The starting design is a nanobody modelled against formylmethanofuran dehydrogenase subunit E from Halobacteria. All structures and binding outcomes here are computational predictions, and none comes from an assay.

Target sequence: MTITFTPIGHVRSPYDTPADVDHDAVDETTGEIVLEGDYEDGLEGIDDFSHIVVFAHLDEIDEYRPIARPPHADDLEVGTFATRSPHRPNPLAQTTVELLECDGTTLHVKGLDLVDGTPVIDVKPYVGSIDDEDVSFGWLEDL

Starting nanobody, numbered sequentially rather than by an antibody scheme: DVQLVESGGGLVQPGGSLRLSCAASESILGLNRVAWYRQGPGEQRELVAVITRSGSLYYADSVKGRFTISRDNAKNMVYLLMSNLRPEDTAVYYCNRSSSAPWGQGTQVTVSS

Predicted structure:
Amino acid sequence: MTITFTPIGHVRSPYDTPADVDHDAVDETTGEIVLEGDYEDGLEGIDDFSHIVVFAHLDEIDEYRPIARPPHADDLEVGTFATRSPHRPNPLAQTTVELLECDGTTLHVKGLDLVDGTPVIDVKPYVGSIDDEDVSFGWLEDL
Amino acid sequence: DVQLVESGGGLVQPGGSLRLSCAASESILGLNRVAWYRQGPGEQRELVAVITRSGSLYYADSVKGRFTISRDNAKNMVYLLMSNLRPEDTAVYYCNRSSSAPWGQGTQVTVSS
């Protein structure tokens, strides 16, 4: 069975290719999430939130790698689902960004790590429903 | 609801400077952002600059390098410092917390020799 998604918009960013993404400077990268005009009414109230979550299709990824070797992790090997590696069976990205302004169907954002033109599948507000004291980050805590 | 009131507009020569003020009725720390917009004669209202709760900044390309948005949390003020003004900057300037919130009366900036 195949599940089909229709993009609701696209990313505008300064990154032309995945190699251009400066992971050390992502937190400061600004860009835009541009939705199709039909979705304007669905954005009502989004500017009540300081941060949003963008779901995008990483359409340049074509290979699933079941084991990942995270950077800076002393030869650690972990299953890809225990990482945020893009080399997944369905290369879906989840990126949390600061919402700078919602102008019509254009969302101006900061913290963007997606290349220009990346198809956007969905947008949701960022909500923090789990207390920090109840959270652990697994192998990331040992770095 | 937090009320935002614009002031500081006026007549200025090309190349001059002017500082607009946006006074909030309550703490601006409760707002996710404050933005400046402008509407020139016969034009659509356009976004000019944004400052967010975290202090992140955004500027439209047409004003980048010439305008500076800032805030004073103790005074509940947001400012727009406009430098190197040009005739095309002539507009009514508005500050607002979002494009869907009610607009104030704005403050007129006229750049003319």

The binder lies across an acidic surface of strands, loops and short helices. In CDR1, Arg33 hydrogen-bonds to the backbone of target Asp47, Phe49, Leu99 and Leu100. CDR2 meets target Glu98, Leu100, His108 and Lys110, framework Tyr37 and Leu47 meet target Glu101, and CDR3 reaches target Asp47 and Cys102. Each mutant is built on the best design so far, the parent sequence, and compared with it.

The first mutant, T52K with S100A, ranks lower and has no reliable pose. Binder Thr52 hydrogen-bonds to target Glu98 and rests against target Leu100, while binder Ser100 only grazes target Asp47. Lysine complements the glutamate's charge but may be too long for this spot.

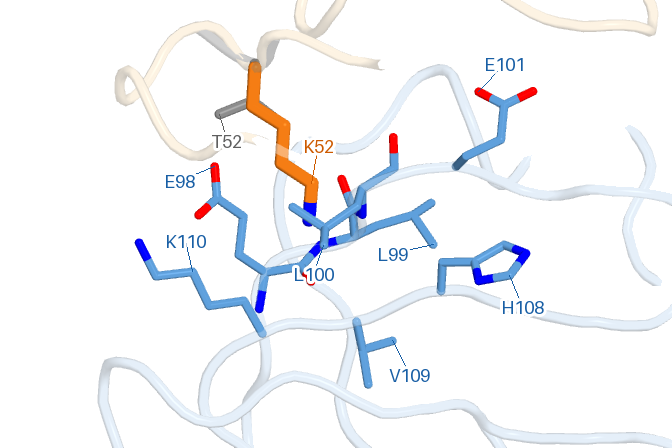
T52K laid onto the parent pose near target Glu98 and Leu100, with the old side chain gray, the new one orange and target residues blue. Each close-up shows one of several predicted models, with close polar atoms joined by dashes; the description keeps to bonds found in a majority of the models.

With A35G and S56A, predicted binding is about unchanged. Binder Ala35 scarcely reaches target Glu101, but Ser56 hydrogen-bonds to target Glu98 and Lys110. Its hydroxyl may be dispensable, though the mutant's pose is uncertain and the parent sequence stays.

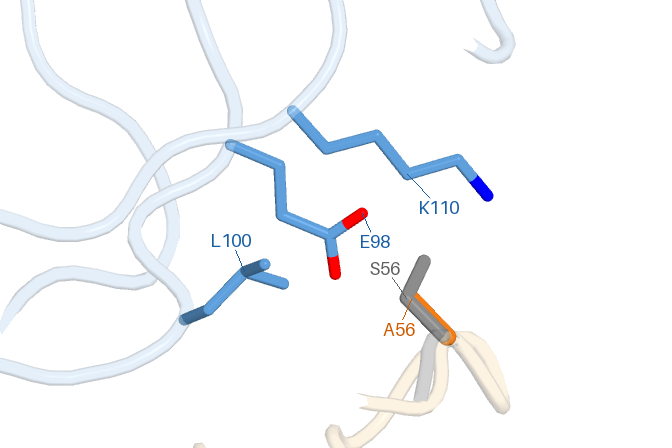
S56A beside target Glu98, Leu100 and Lys110.

Pairing N32D with S56F weakens predicted binding and leaves the pose unresolved. Binder Asn32 hydrogen-bonds to the backbone of target Asp48, where aspartate would bring like charges together. Phenylalanine replaces a small polar group with a bulky ring, so either substitution could be responsible.

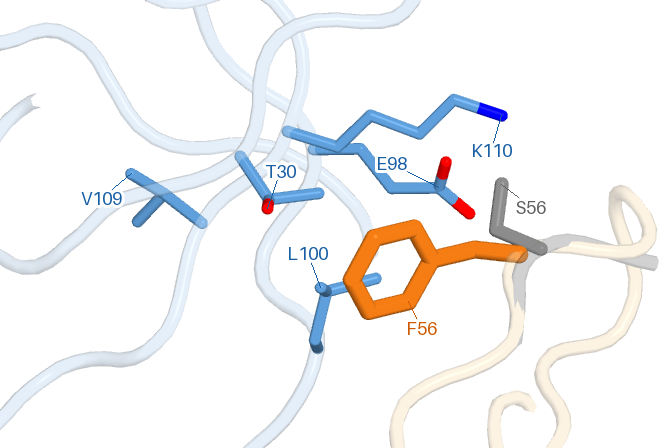
S56F laid onto the parent pose near target Glu98 and Lys110.

S99I with S100N ranks about level and is not kept. Binder Ile99 loses serine's hydrogen bond to the backbone of target Cys102 and only brushes that strand. Binder Asn100, like the serine before it, hardly reaches target Asp47.

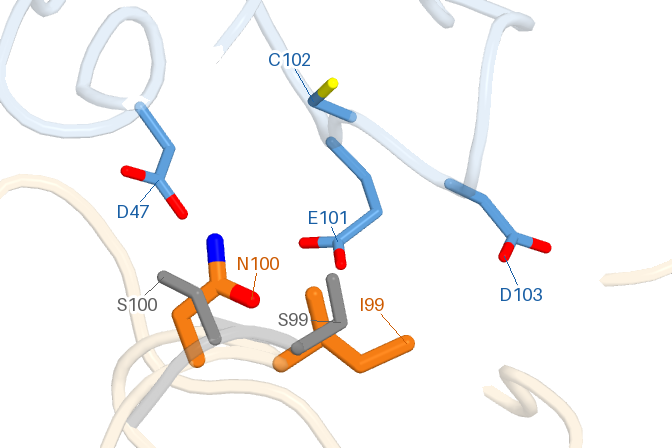
S99I and S100N near target Asp47, Glu101, Cys102 and Asp103.

The mutant carrying A35T and S56Y ranks lower, with no dependable pose. Tyrosine retains a hydroxyl but probably holds it too far out to copy serine's bonds to target Glu98 and Lys110. Threonine also adds bulk near target Glu101.

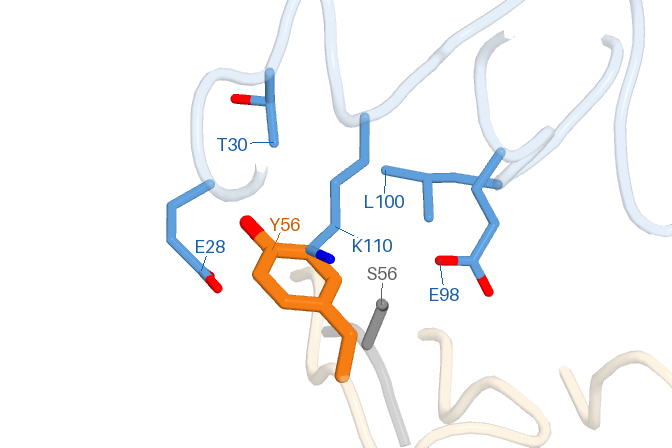
S56Y near target Glu98, Leu100 and Lys110.

For S56T with S99T, predicted binding is weaker. Both binder serines make hydrogen bonds that threonine could in principle preserve. Its extra methyl group may get in the way, but the pose is too uncertain to show where.

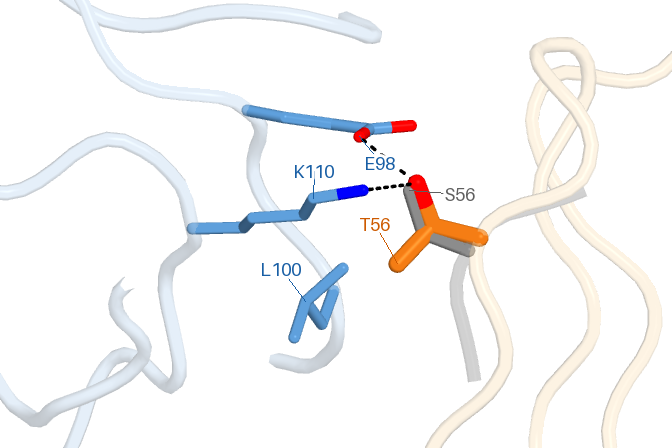
S56T beside target Glu98, Leu100 and Lys110.

Combining S54P and S56Y lowers the rank and gives no settled pose. Both substitutions replace binder serines that hydrogen-bond to target Glu98, and proline may also distort the CDR2 turn.

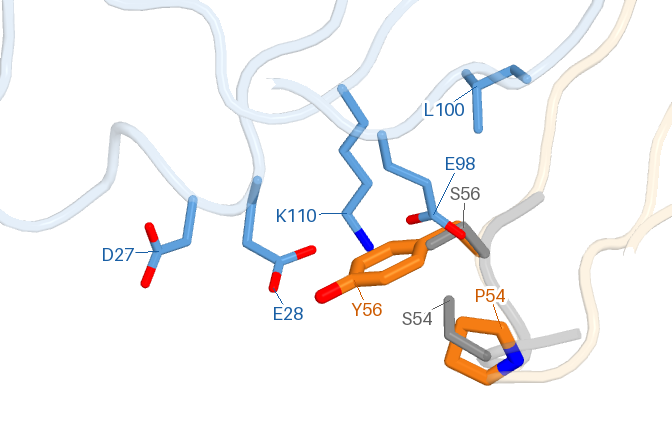
S54P and S56Y laid onto the parent pose near target Glu98 and Lys110.

N32P with S100R gives stronger predicted binding and becomes the parent sequence. Binder Pro32 trades asparagine's hydrogen bond for packing against target Asp48 and Ser50. Binder Arg100 reaches much farther than serine, bonding to the backbone of target Leu43 and Gly104, and binder Arg97 gains a salt bridge to target Asp48. Added positive charge plausibly suits this acidic patch, though the substitutions are not tested separately.

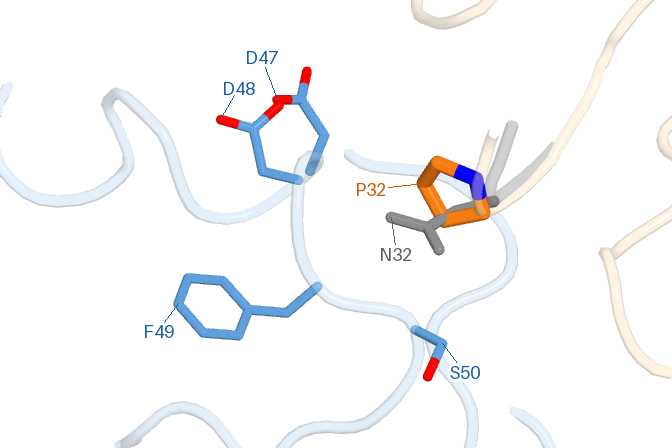
N32P beside target Asp47, Asp48, Phe49 and Ser50.

P32A with R33L ranks far lower, and no reliable pose emerges. Alanine offers less packing than binder Pro32, and leucine cannot supply the hydrogen bonds that Arg33 donates to the target backbone.

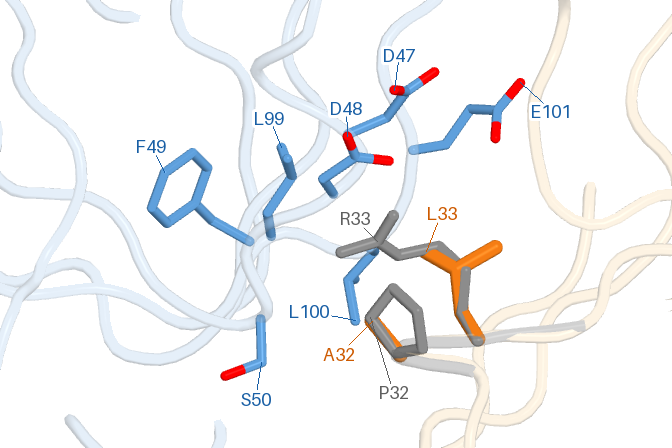
P32A and R33L laid onto the parent pose near target Asp48, Phe49, Ser50 and Leu99.

Predicted binding is much weaker with R33Y and R97H, whose pose is also unresolved. This mutant removes both the binder arginine that bonds to the target backbone and the one paired with target Asp48. Mostly uncharged rings are probably poor replacements.

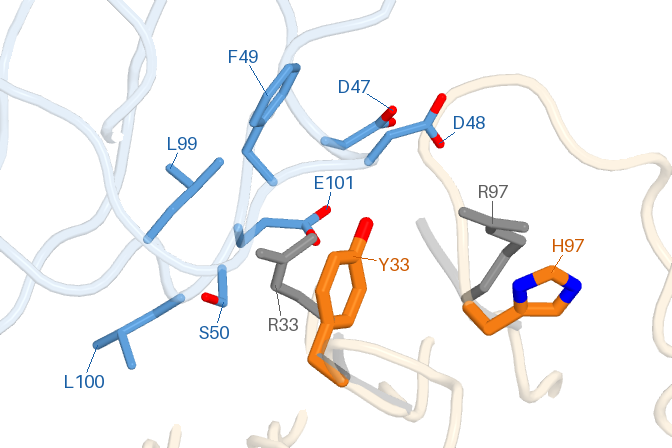
R33Y and R97H laid onto the parent pose near target Asp47, Asp48, Phe49 and Leu99.

Introducing S56Y and S99Y drops the rank sharply, without a clear pose. In the parent sequence, binder Ser99 hydrogen-bonds to target Glu101 and the Cys102 backbone. Large rings in place of both serines may hold the binder off the target's strands.

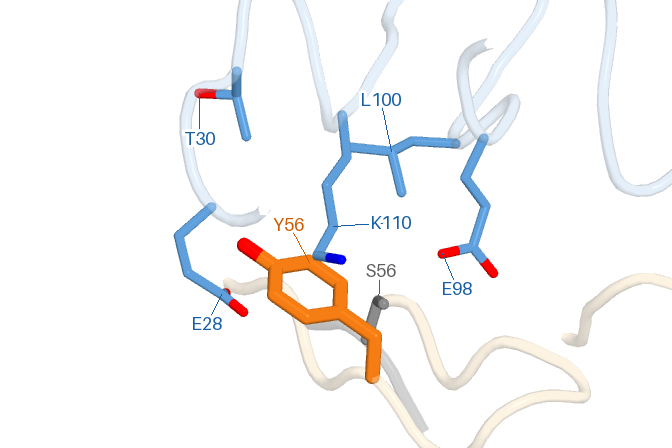
S56Y near target Glu98, Leu100 and Lys110.

The V50A and S98G mutant ranks higher and is carried forward. Binder Ala50, like valine, makes only glancing contact, and Gly98 gives up serine's hydrogen bond to target Asp47. Binder Arg33 now packs against target Asp47 and Glu101, and the Ser99 backbone bonds to that aspartate, although binder Arg97 loses its salt bridge. Smaller side chains may let the loops settle differently.

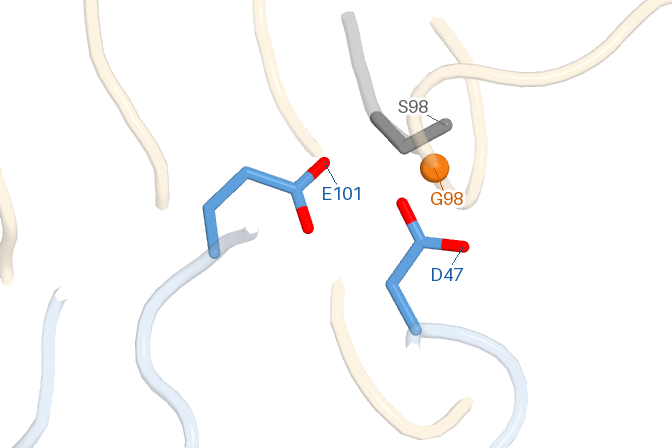
S98G near target Asp47 and Glu101.

A50V with A101R weakens predicted binding. Binder Arg101 forms a salt bridge with target Asp48, where alanine has no steady contact, and Val50 remains marginal. However, the newly gained contacts of binder Arg33 and Ser99 disappear, suggesting that the interface shifts back.

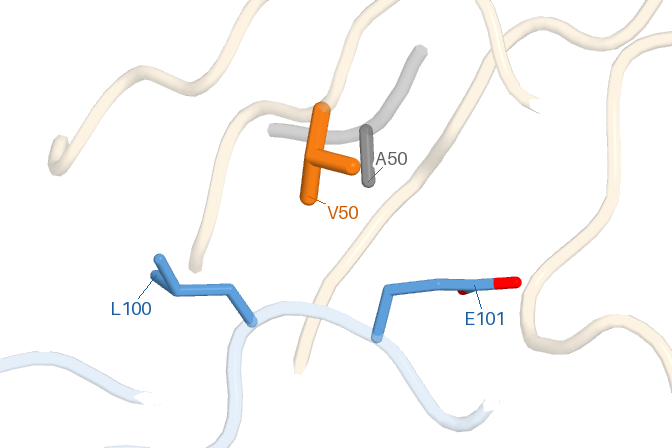
A50V near target Leu100 and Glu101.

A50V with G55D also ranks lower. Binder position 55 makes no lasting contact as either residue, while Arg33 again loses its packing on target Asp47 and Glu101. Valine is common to both mutants, which hints that alanine fits better at binder position 50.

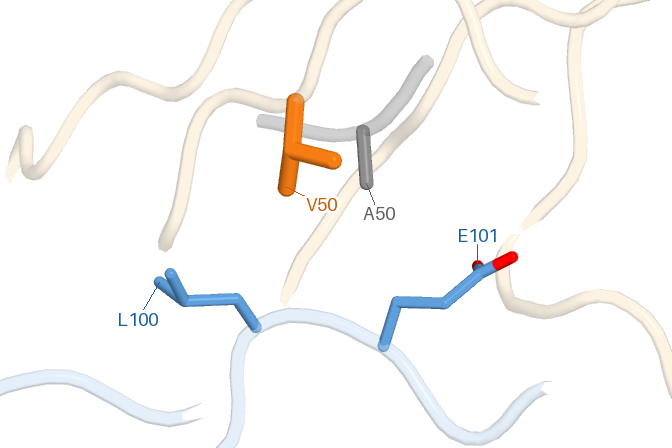
A50V near target Leu100 and Glu101.

With S54I and Y58A, predicted binding is far weaker and the pose is undetermined. Isoleucine cannot make binder Ser54's hydrogen bond to target Glu98, and alanine removes the Tyr58 ring that packs against and bonds to target His108. Either the lost ring or the added bulk could matter.

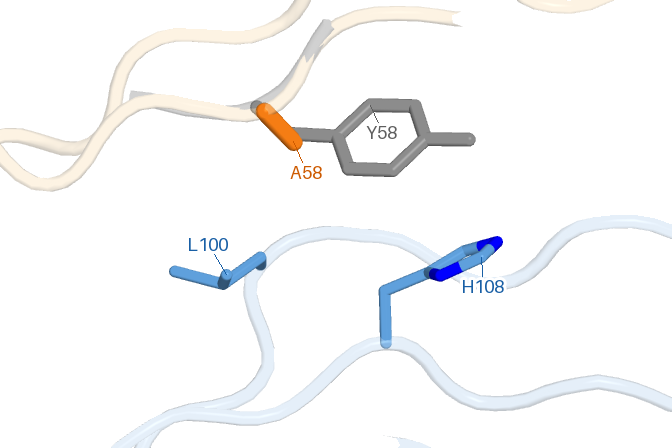
Y58A laid onto the parent pose near target Leu100 and His108.

R33G with A101R ranks higher and becomes the parent sequence. Glycine gives up all of binder Arg33's contacts, including a salt bridge to target Glu101, and binder Arg101 only skims target Asp47. Binder Pro32 gains packing on target Phe49, as do binder Ala35 and Tyr37 on target Glu101. These contacts explain the gain only partly. Glycine may free space that leucine and tyrosine would still fill.

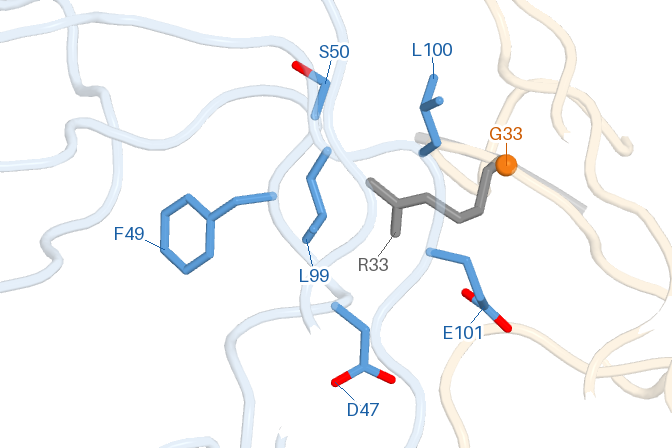
R33G near target Asp47, Phe49, Leu99, Leu100 and Glu101.

S54A with G55D strengthens predicted binding and is kept. Binder Ala54 loses the hydrogen bond to target Glu98, Asp55 makes no steady contact, and Tyr58 stops packing on target Leu100. The contacts do not account for the improvement.

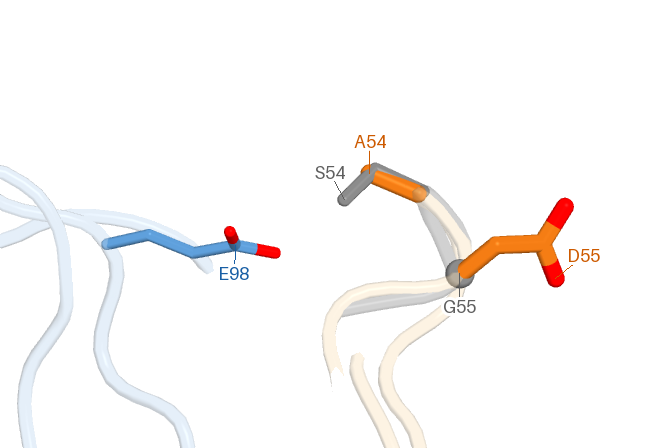
S54A and G55D near target Glu98.

This last mutant is the best design overall. It ranks far higher than the start, has a confidently predicted interface, and carries N32P, R33G, V50A, S54A, G55D, S98G, S100R and A101R.

Final sequence: DVQLVESGGGLVQPGGSLRLSCAASESILGLPGVAWYRQGPGEQRELVAAITRADSLYYADSVKGRFTISRDNAKNMVYLLMSNLRPEDTAVYYCNRGSRRPWGQGTQVTVSS

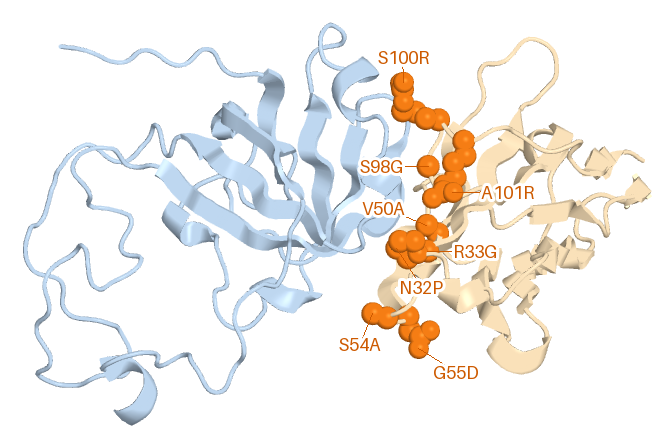
The final complex, with the target pale blue, the binder pale orange and side chains that differ from the start as orange spheres.

The predictions favor a binder that meets this target's acidic surface with well-placed arginines. One should reach the backbone of target Asp47, Phe49, Leu99 and Leu100. Binder Arg33 does so initially, and Arg97 does so in the final design, where it also pairs with target Glu101. This handover may be why glycine is tolerated at binder position 33. Binder Arg100 forms salt bridges with target Glu40, Asp41 and Glu44, and binder Arg101 with target Asp48.

Around these charges, the models favor compact residues: proline at binder position 32 against target residues 48 to 50, alanine at binder 50, and Gly98 and Ser99 with their backbones bonded to target Glu101 and Cys102. Binder Thr52 and Ser56 supply small hydroxyl side chains for target Glu98, while Tyr37, Leu47 and Tyr58 cover target Glu101 and His108.

The predictions argue against anything larger than serine at binder position 56, leucine or tyrosine at 33, lysine at 52 and removal of the Tyr58 ring. Since every mutant pairs substitutions, each of these preferences remains an inference.